# A nanobody against a DUF2513 protein

The target was a DUF2513 domain-containing protein from Bacillales: MKLNHEVVRNVLLTVEEHIGDRQKVDVNDLAKFPLLEKYEIQDIKYTVRKLKEARFLNVLITGTKDMEWIEIESLTYQGHEFLDNIRESGIWSETKGLASKVGSASLTILSEVAASIVKAKLGLS

The starting binder was a nanobody: QLQLVESGGGLVQAGGSMRLSCAASRNIGNMLVGWHRQAPGKQRELVAKILGGGAEYADSVKGRFTISRDNTKNTVYLQMNSLKVEDTAVYYCAAYDSEERAAYWGQGTQVTVSS

The predicted pose of the binder on its target:
Amino acid sequence: MKLNHEVVRNVLLTVEEHIGDRQKVDVNDLAKFPLLEKYEIQDIKYTVRKLKEARFLNVLITGTKDMEWIEIESLTYQGHEFLDNIRESGIWSETKGLASKVGSASLTILSEVAASIVKAKLGLS
Amino acid sequence: QLQLVESGGGLVQAGGSMRLSCAASRNIGNMLVGWHRQAPGKQRELVAKILGGGAEYADSVKGRFTISRDNTKNTVYLQMNSLKVEDTAVYYCAAYDSEERAAYWGQGTQVTVSS
Repeated sequence: MKLNHEVVRNVLLTVEEHIGDRQKVDVNDLAKFPLLEKYEIQDIKYTVRKLKEARFLNVLITGTKDMEWIEIESLTYQGHEFLDNIRESGIWSETKGLASKVGSASLTILSEVAASIVKAKLGLS
Repeated sequence: QLQLVESGGGLVQAGGSMRLSCAASRNIGNMLVGWHRQAPGKQRELVAKILGGGAEYADSVKGRFTISRDNTKNTVYLQMNSLKVEDTAVYYCAAYDSEERAAYWGQGTQVTVSS
């Protein structure tokens, strides 16, 4: 299954805006928010799992391989940093372009590229 | 231990309705519970699941099936409407206890939808 980078950004934005402190939302309810309603649930579930694996998102997965329940809690510290770097659409577009140029779908590379672009625009590189 | 007993299966004509029950031997209100089905010669598939107040359905049954829970009776239900011949299967109830990290299965109930 291919990671959709627009779903990555939209999950992070949705979690930041709609999941409060000490709250959690099941993945089916997360998928109903405006930024996510146009995507298939399987893409959203896959993205949530990858964000958990990359340590950008706190996710509780309950059950077995035959039946599981996915709940989203909060952004991690690293998730907030990544989102802050890609919140502005110009930086996001440039980040995706550079990641695509090297053929990478890695969340780690996407995050590092976004950080580098932000540093360059601030004159810190 | 947790015992799960399915009931309510049988023969029904296409377009009809049927309600399955999964009775538990103890409180399952904090557990992930689901209905699975296995048609002859096919792999078992998840049909519906419930945790707390939330529910999720397989695409093939959305809008026709409803999973619900009555914690006062330790029972989970599957309401099946607009039944199709393709819904013919053995239906199994399963529960997952996250504290014990253990899954429990019922013996199944046959649902047969005739045209």

The site centered on the target's Met67 and Trp69, hydrophobic residues among polar and acidic neighbors. The binder's Leu32 and Lys49 rested against both, while its Tyr96 covered target Thr62 to Thr64. Numbering is sequential along each chain and follows no antibody scheme.

All structures and effects were computed, and none was confirmed by experiment. Each candidate was made from, and compared with, the best design so far, called the template.

## The loops around Met67 and Trp69

The first candidate combined Gly54 to Asn, Ala55 to Asp and Ala94 to Gly. Gly54 and Ala55 had grazed target Trp69, and Ala94 had grazed Met67. As a result of these edits, predicted affinity decreased sharply. No reliable pose emerged, and the blame could not be apportioned.

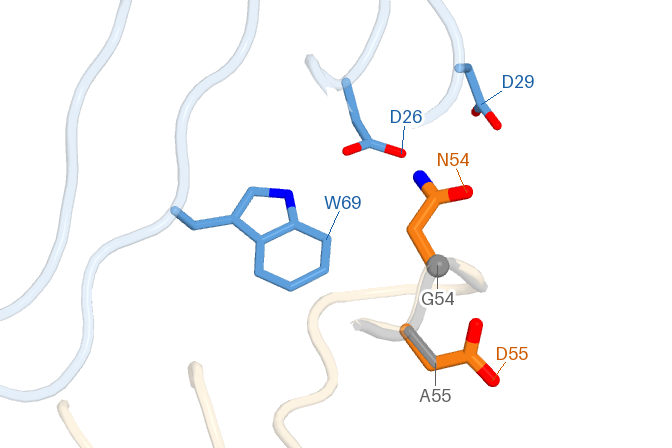
Gly54 to Asn and Ala55 to Asp with target Asp26, Asp29 and Trp69, showing old side chains in gray, new ones in orange and target residues in blue. In every panel, a dashed line is a polar contact in that particular model; some don't hold up in repeat predictions, and the text doesn't count them.

Next came Leu32 to His and Glu56 to Trp. The leucine had lain against target Met67, Glu68 and Trp69, and the glutamate had engaged Asn28, Lys45 and Trp69. The outcome for modelled binding was a steep decline. The binder could not be placed confidently, perhaps because histidine suited the hydrophobic patch poorly or tryptophan crowded it.

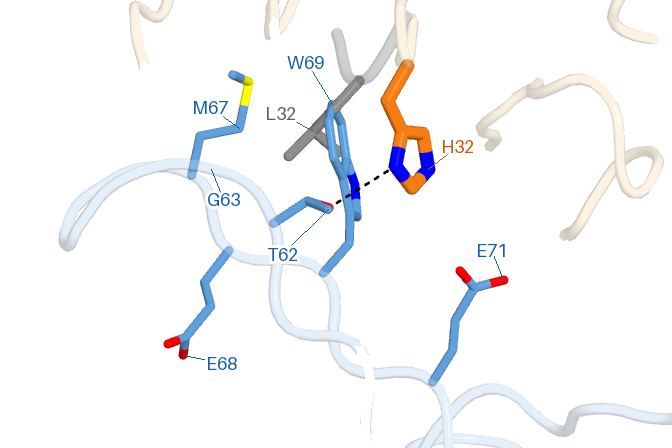
Leu32 to His with target Met67, Glu68 and Trp69.

Gly34 to Ala, at a CDR1 position just brushing target Met67, left the nanobody a weaker predicted binder. The new methyl group met Met67, but the binder's Leu46 and Lys49 lost hold of that residue, suggesting that the added bulk displaced better packing.

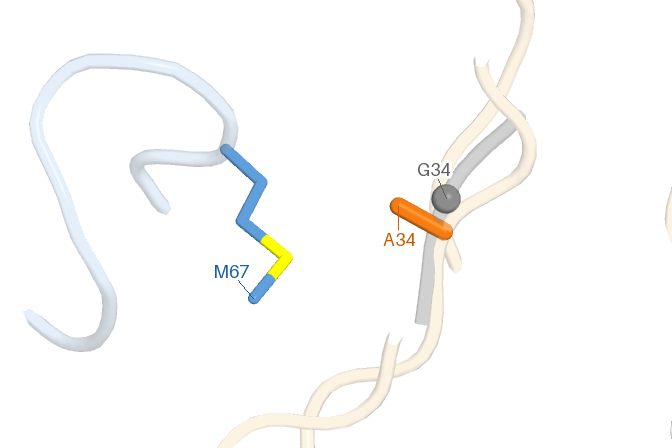
Gly34 to Ala with target Met67.

## CDR2 and the margins of CDR3

Gly53 to Asp was evaluated with Glu56 to Tyr. Gly53 had no steady partner, while Glu56 had a hydrogen bond to target Asn28, a salt bridge to Lys45 and contact with Trp69. The pair helped predicted binding and entered the template. Tyr56 lay against target Asp26, and salt bridges formed from binder Lys49, Asp59 and Lys62 to target Asp26, Lys32 and Asp29, respectively. Removing a negative charge near target aspartates may have allowed this, although Asp53, still without a partner, could have contributed.

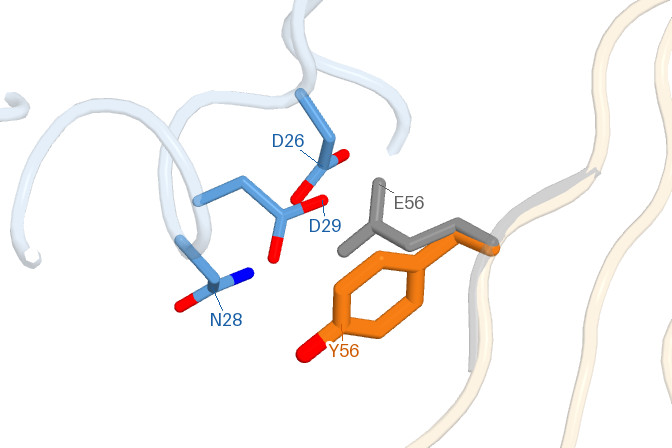
Glu56 to Tyr with target Asp26, Asn28 and Asp29, the old binder overlaid on the new pose.

Ile50 to Leu, Ala94 to Tyr and Ala103 to Tyr altered residues lightly touching target Trp69, Met67 and Thr64, respectively. Against the template, they greatly lowered predicted affinity. No dependable complex resulted, possibly because the tyrosines lacked room.

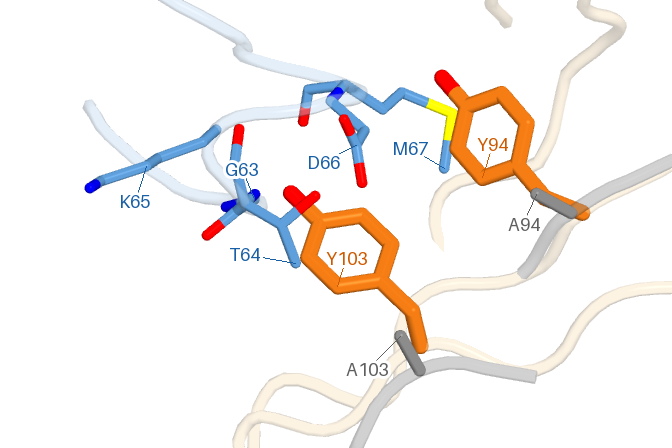
Ala103 to Tyr and Ala94 to Tyr, overlaid on the earlier pose with target Thr64, Asp66 and Met67.

Introducing Gly54 to Asn, beside target Trp69, and Tyr56 to Glu, against Asp26, gave a decline in computed binding. Asn54 leaned on Trp69 and Glu56 regained its original partners, but the recently formed salt bridges vanished. Since Asp53 remained, those bridges probably owed more to position 56.

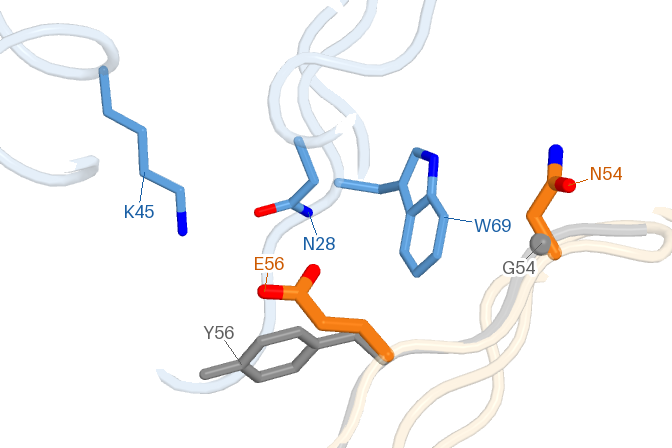
Tyr56 to Glu and Gly54 to Asn with target Asn28, Lys45 and Trp69, the old binder overlaid on the new pose.

Ala102 to Val changed a CDR3 residue with no lasting target contact. As a result, predicted affinity fell steeply. The pose became uncertain, and the contacts offered no explanation.

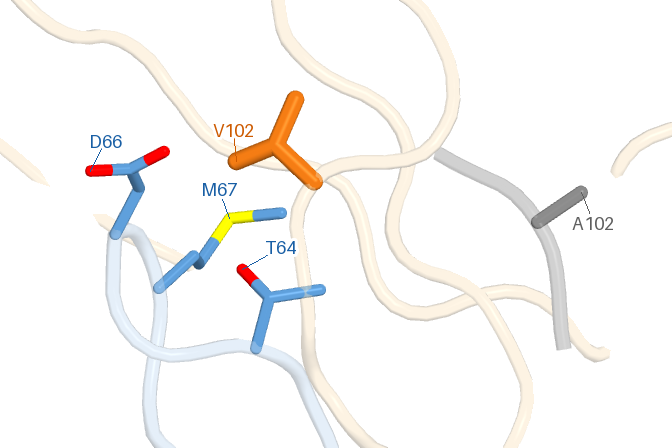
Ala102 to Val, overlaid on the earlier pose with target Thr64, Asp66 and Met67.

Another candidate carried Leu51 to Thr, Tyr56 to Glu and Ala103 to Gly. Leu51 had pressed on target Trp69 and Tyr56 on Asp26, while Ala103 had skimmed Thr64. The outcome was a large decline in expected binding. No convincing pose was found, and reduced hydrophobic cover for Trp69 was one possible cause.

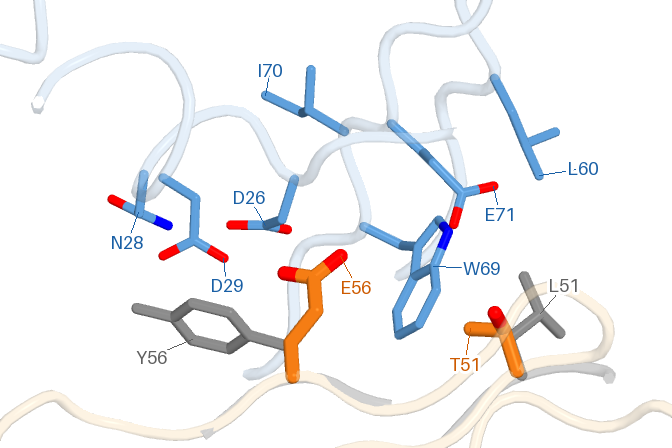
Tyr56 to Glu and Leu51 to Thr, overlaid on the earlier pose with target Asp26, Leu60 and Trp69.

Leu51 to Glu and Tyr56 to Glu, replacing the same partners of target Trp69 and Asp26, left a far weaker predicted binder. Its placement was unresolved. Two added carboxylates were probably ill suited to an aromatic ring bordered by acids.

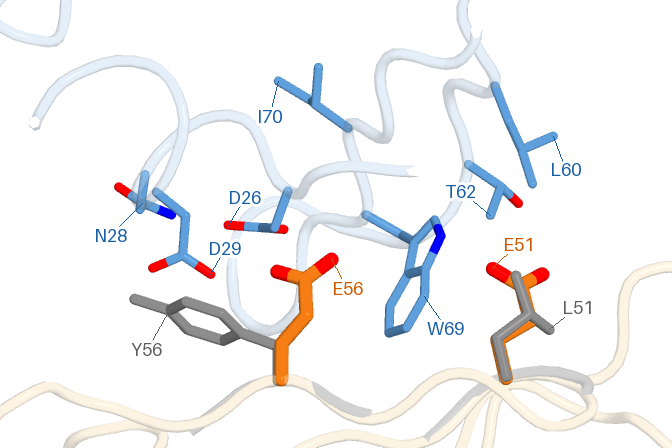
Tyr56 to Glu and Leu51 to Glu, overlaid on the earlier pose with target Asp26, Asp29 and Trp69.

Ala103 to Val, at the glancing contact with target Thr64, was evaluated alone and badly hurt modelled binding. No trustworthy pose remained. Valine branches next to the backbone, which may have disturbed the shape of CDR3.

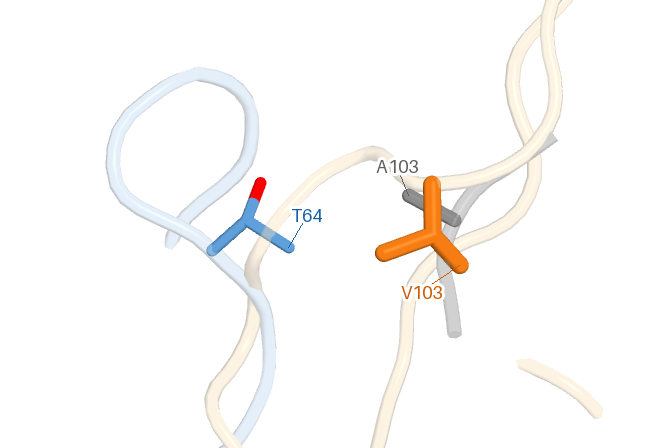
Ala103 to Val, overlaid on the earlier pose with target Thr64.

Leu51 to Ile and Ser98 to Arg changed a residue resting on target Trp69 and one grazing Thr62. Relative to the template, they lowered predicted affinity severely. Without a reliable pose, the altered branching at 51 and the bulky cation at 98 both remained plausible causes.

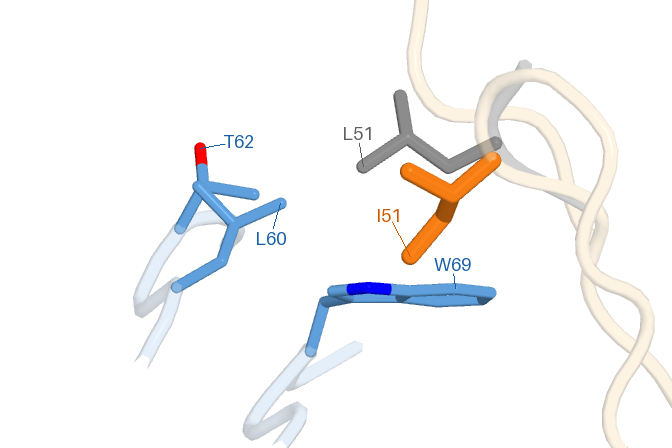
Leu51 to Ile, overlaid on the earlier pose with target Leu60, Thr62 and Trp69.

Introducing only Ile50 to Leu, at the fringe of target Trp69, brought a large drop in computed binding. The complex was poorly defined. So slight a contact hardly explained this, and isoleucine may instead have supported CDR2 from within.

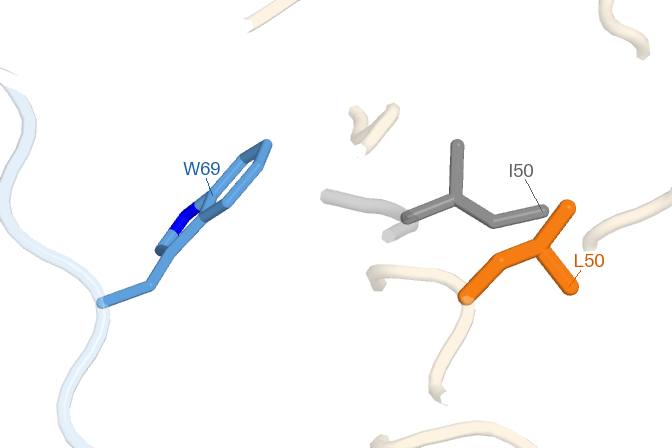
Ile50 to Leu with target Trp69.

Leu32 to Pro and Leu51 to Ile replaced two leucines on target Trp69, the first also touching Met67. As a result, expected affinity decreased greatly. No clear pose emerged. Proline may have distorted CDR1, though its effect was not isolated.

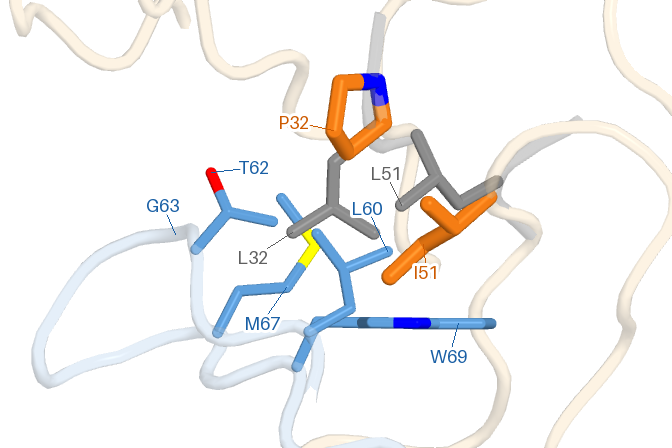
Leu51 to Ile and Leu32 to Pro, overlaid on the earlier pose with target Met67 and Trp69.

## The flanks at Asp26 and Thr64

The next edits were Tyr56 to Asn and Tyr96 to Gln. The first ring had covered target Asp26, the second Gly63 and Thr64. The outcome for predicted binding was a decline. Asn56 hydrogen-bonded to Asp26, and Gln96 to Thr64 and the Met67 backbone, but these bonds, formed in competition with water, apparently did not repay the lost aromatic packing.

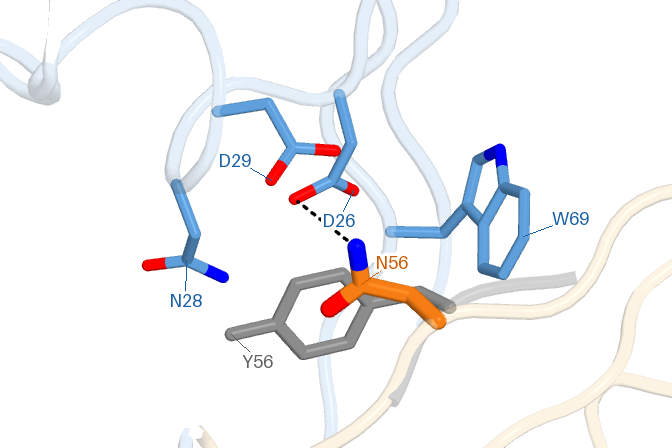
Tyr56 to Asn with target Asp26 and Trp69.

Tyr56 to Arg, again replacing the ring on target Asp26, left a stronger predicted binder, which became the template. Arg56 lay against target Trp69 and formed salt bridges with Asp26 and Glu71. A long cation spanning both acids seemingly outweighed the loss of the bridges from binder Lys49, Asp59 and Lys62.

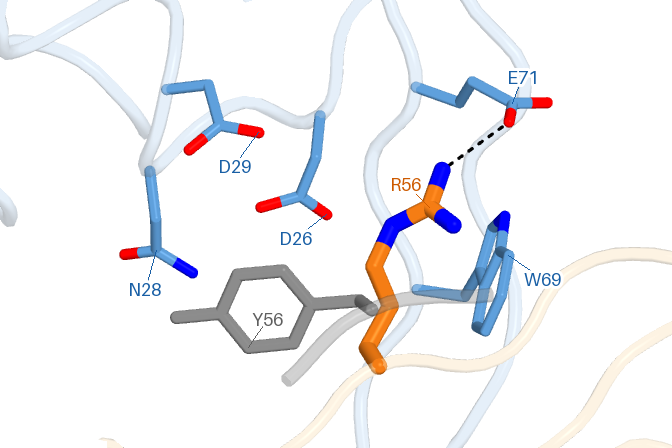
Tyr56 to Arg with target Asp26, Trp69 and Glu71.

Ala103 to Thr, evaluated at the faint contact with target Thr64, greatly hurt modelled binding. The pose shifted and Thr103 found no steady partner, while Lys49 lost its packing against target Met67, as did Arg56 against Asp26. Threonine branches like valine, suggesting a shared problem of shape.

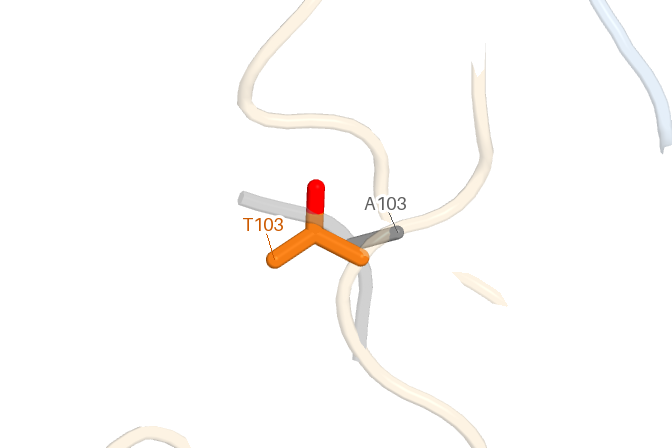
Ala103 to Thr, with the old binder overlaid on the new pose and no target residue near enough to draw.

Arg56 to Tyr, Ser98 to Glu and Ala103 to Leu came together. The arginine had bridged target Asp26 and Glu71, and the others had brushed Thr62 and Thr64. Against the template, the edits raised predicted affinity and were kept. Tyr56 contacted target Asp26 and Trp69 and hydrogen-bonded to Glu71, Glu98 hydrogen-bonded to Thr62, and Leu103 skimmed Thr64, Asp66 and Met67. Binder Lys49 recovered its bridge to Asp26. Leucine branches farther out than valine or threonine, perhaps explaining its acceptance, but no single edit could be credited.

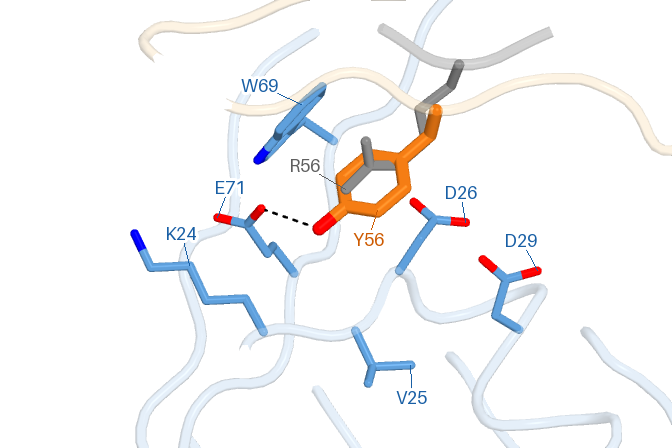
Arg56 to Tyr with target Asp26, Trp69 and Glu71.

## The interface as a whole

The best design carried Gly53 to Asp, Glu56 to Tyr, Ser98 to Glu and Ala103 to Leu, and was predicted, with a confident interface, to bind far better than the start: QLQLVESGGGLVQAGGSMRLSCAASRNIGNMLVGWHRQAPGKQRELVAKILGDGAYYADSVKGRFTISRDNTKNTVYLQMNSLKVEDTAVYYCAAYDEEERALYWGQGTQVTVSS

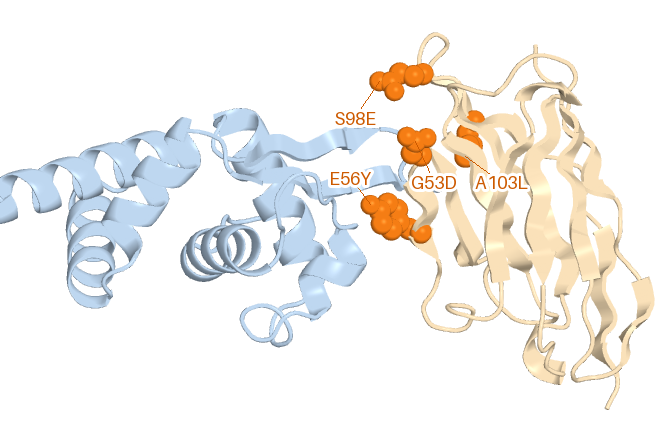
The final complex, with the target pale blue, the binder pale orange and side chains differing from the start as orange spheres.

The predictions favored preserving the hydrophobic center: binder Leu32 and Leu51 on target Trp69, and Leu32, His36, Leu46 and Ala94 around Met67, with Gly34 leaving room. Beside it, binder Tyr96 covered target Gly63 and Thr64, Glu98 offered Thr62 a hydrogen bond, and Lys49 held Asp26 and the Glu68 backbone. At position 56, they favored arginine or tyrosine, which can both pack against Trp69 and donate hydrogen bonds to the neighboring target acids.

They disfavored candidates with glutamate at binder positions 51 or 56, replacements for Leu32 or Leu51, or small polar residues in place of Tyr56 and Tyr96, although those edits came in combinations. Single edits argued for keeping Ile50 and avoiding branching next to the backbone at 102 and 103, however little those positions touched the target.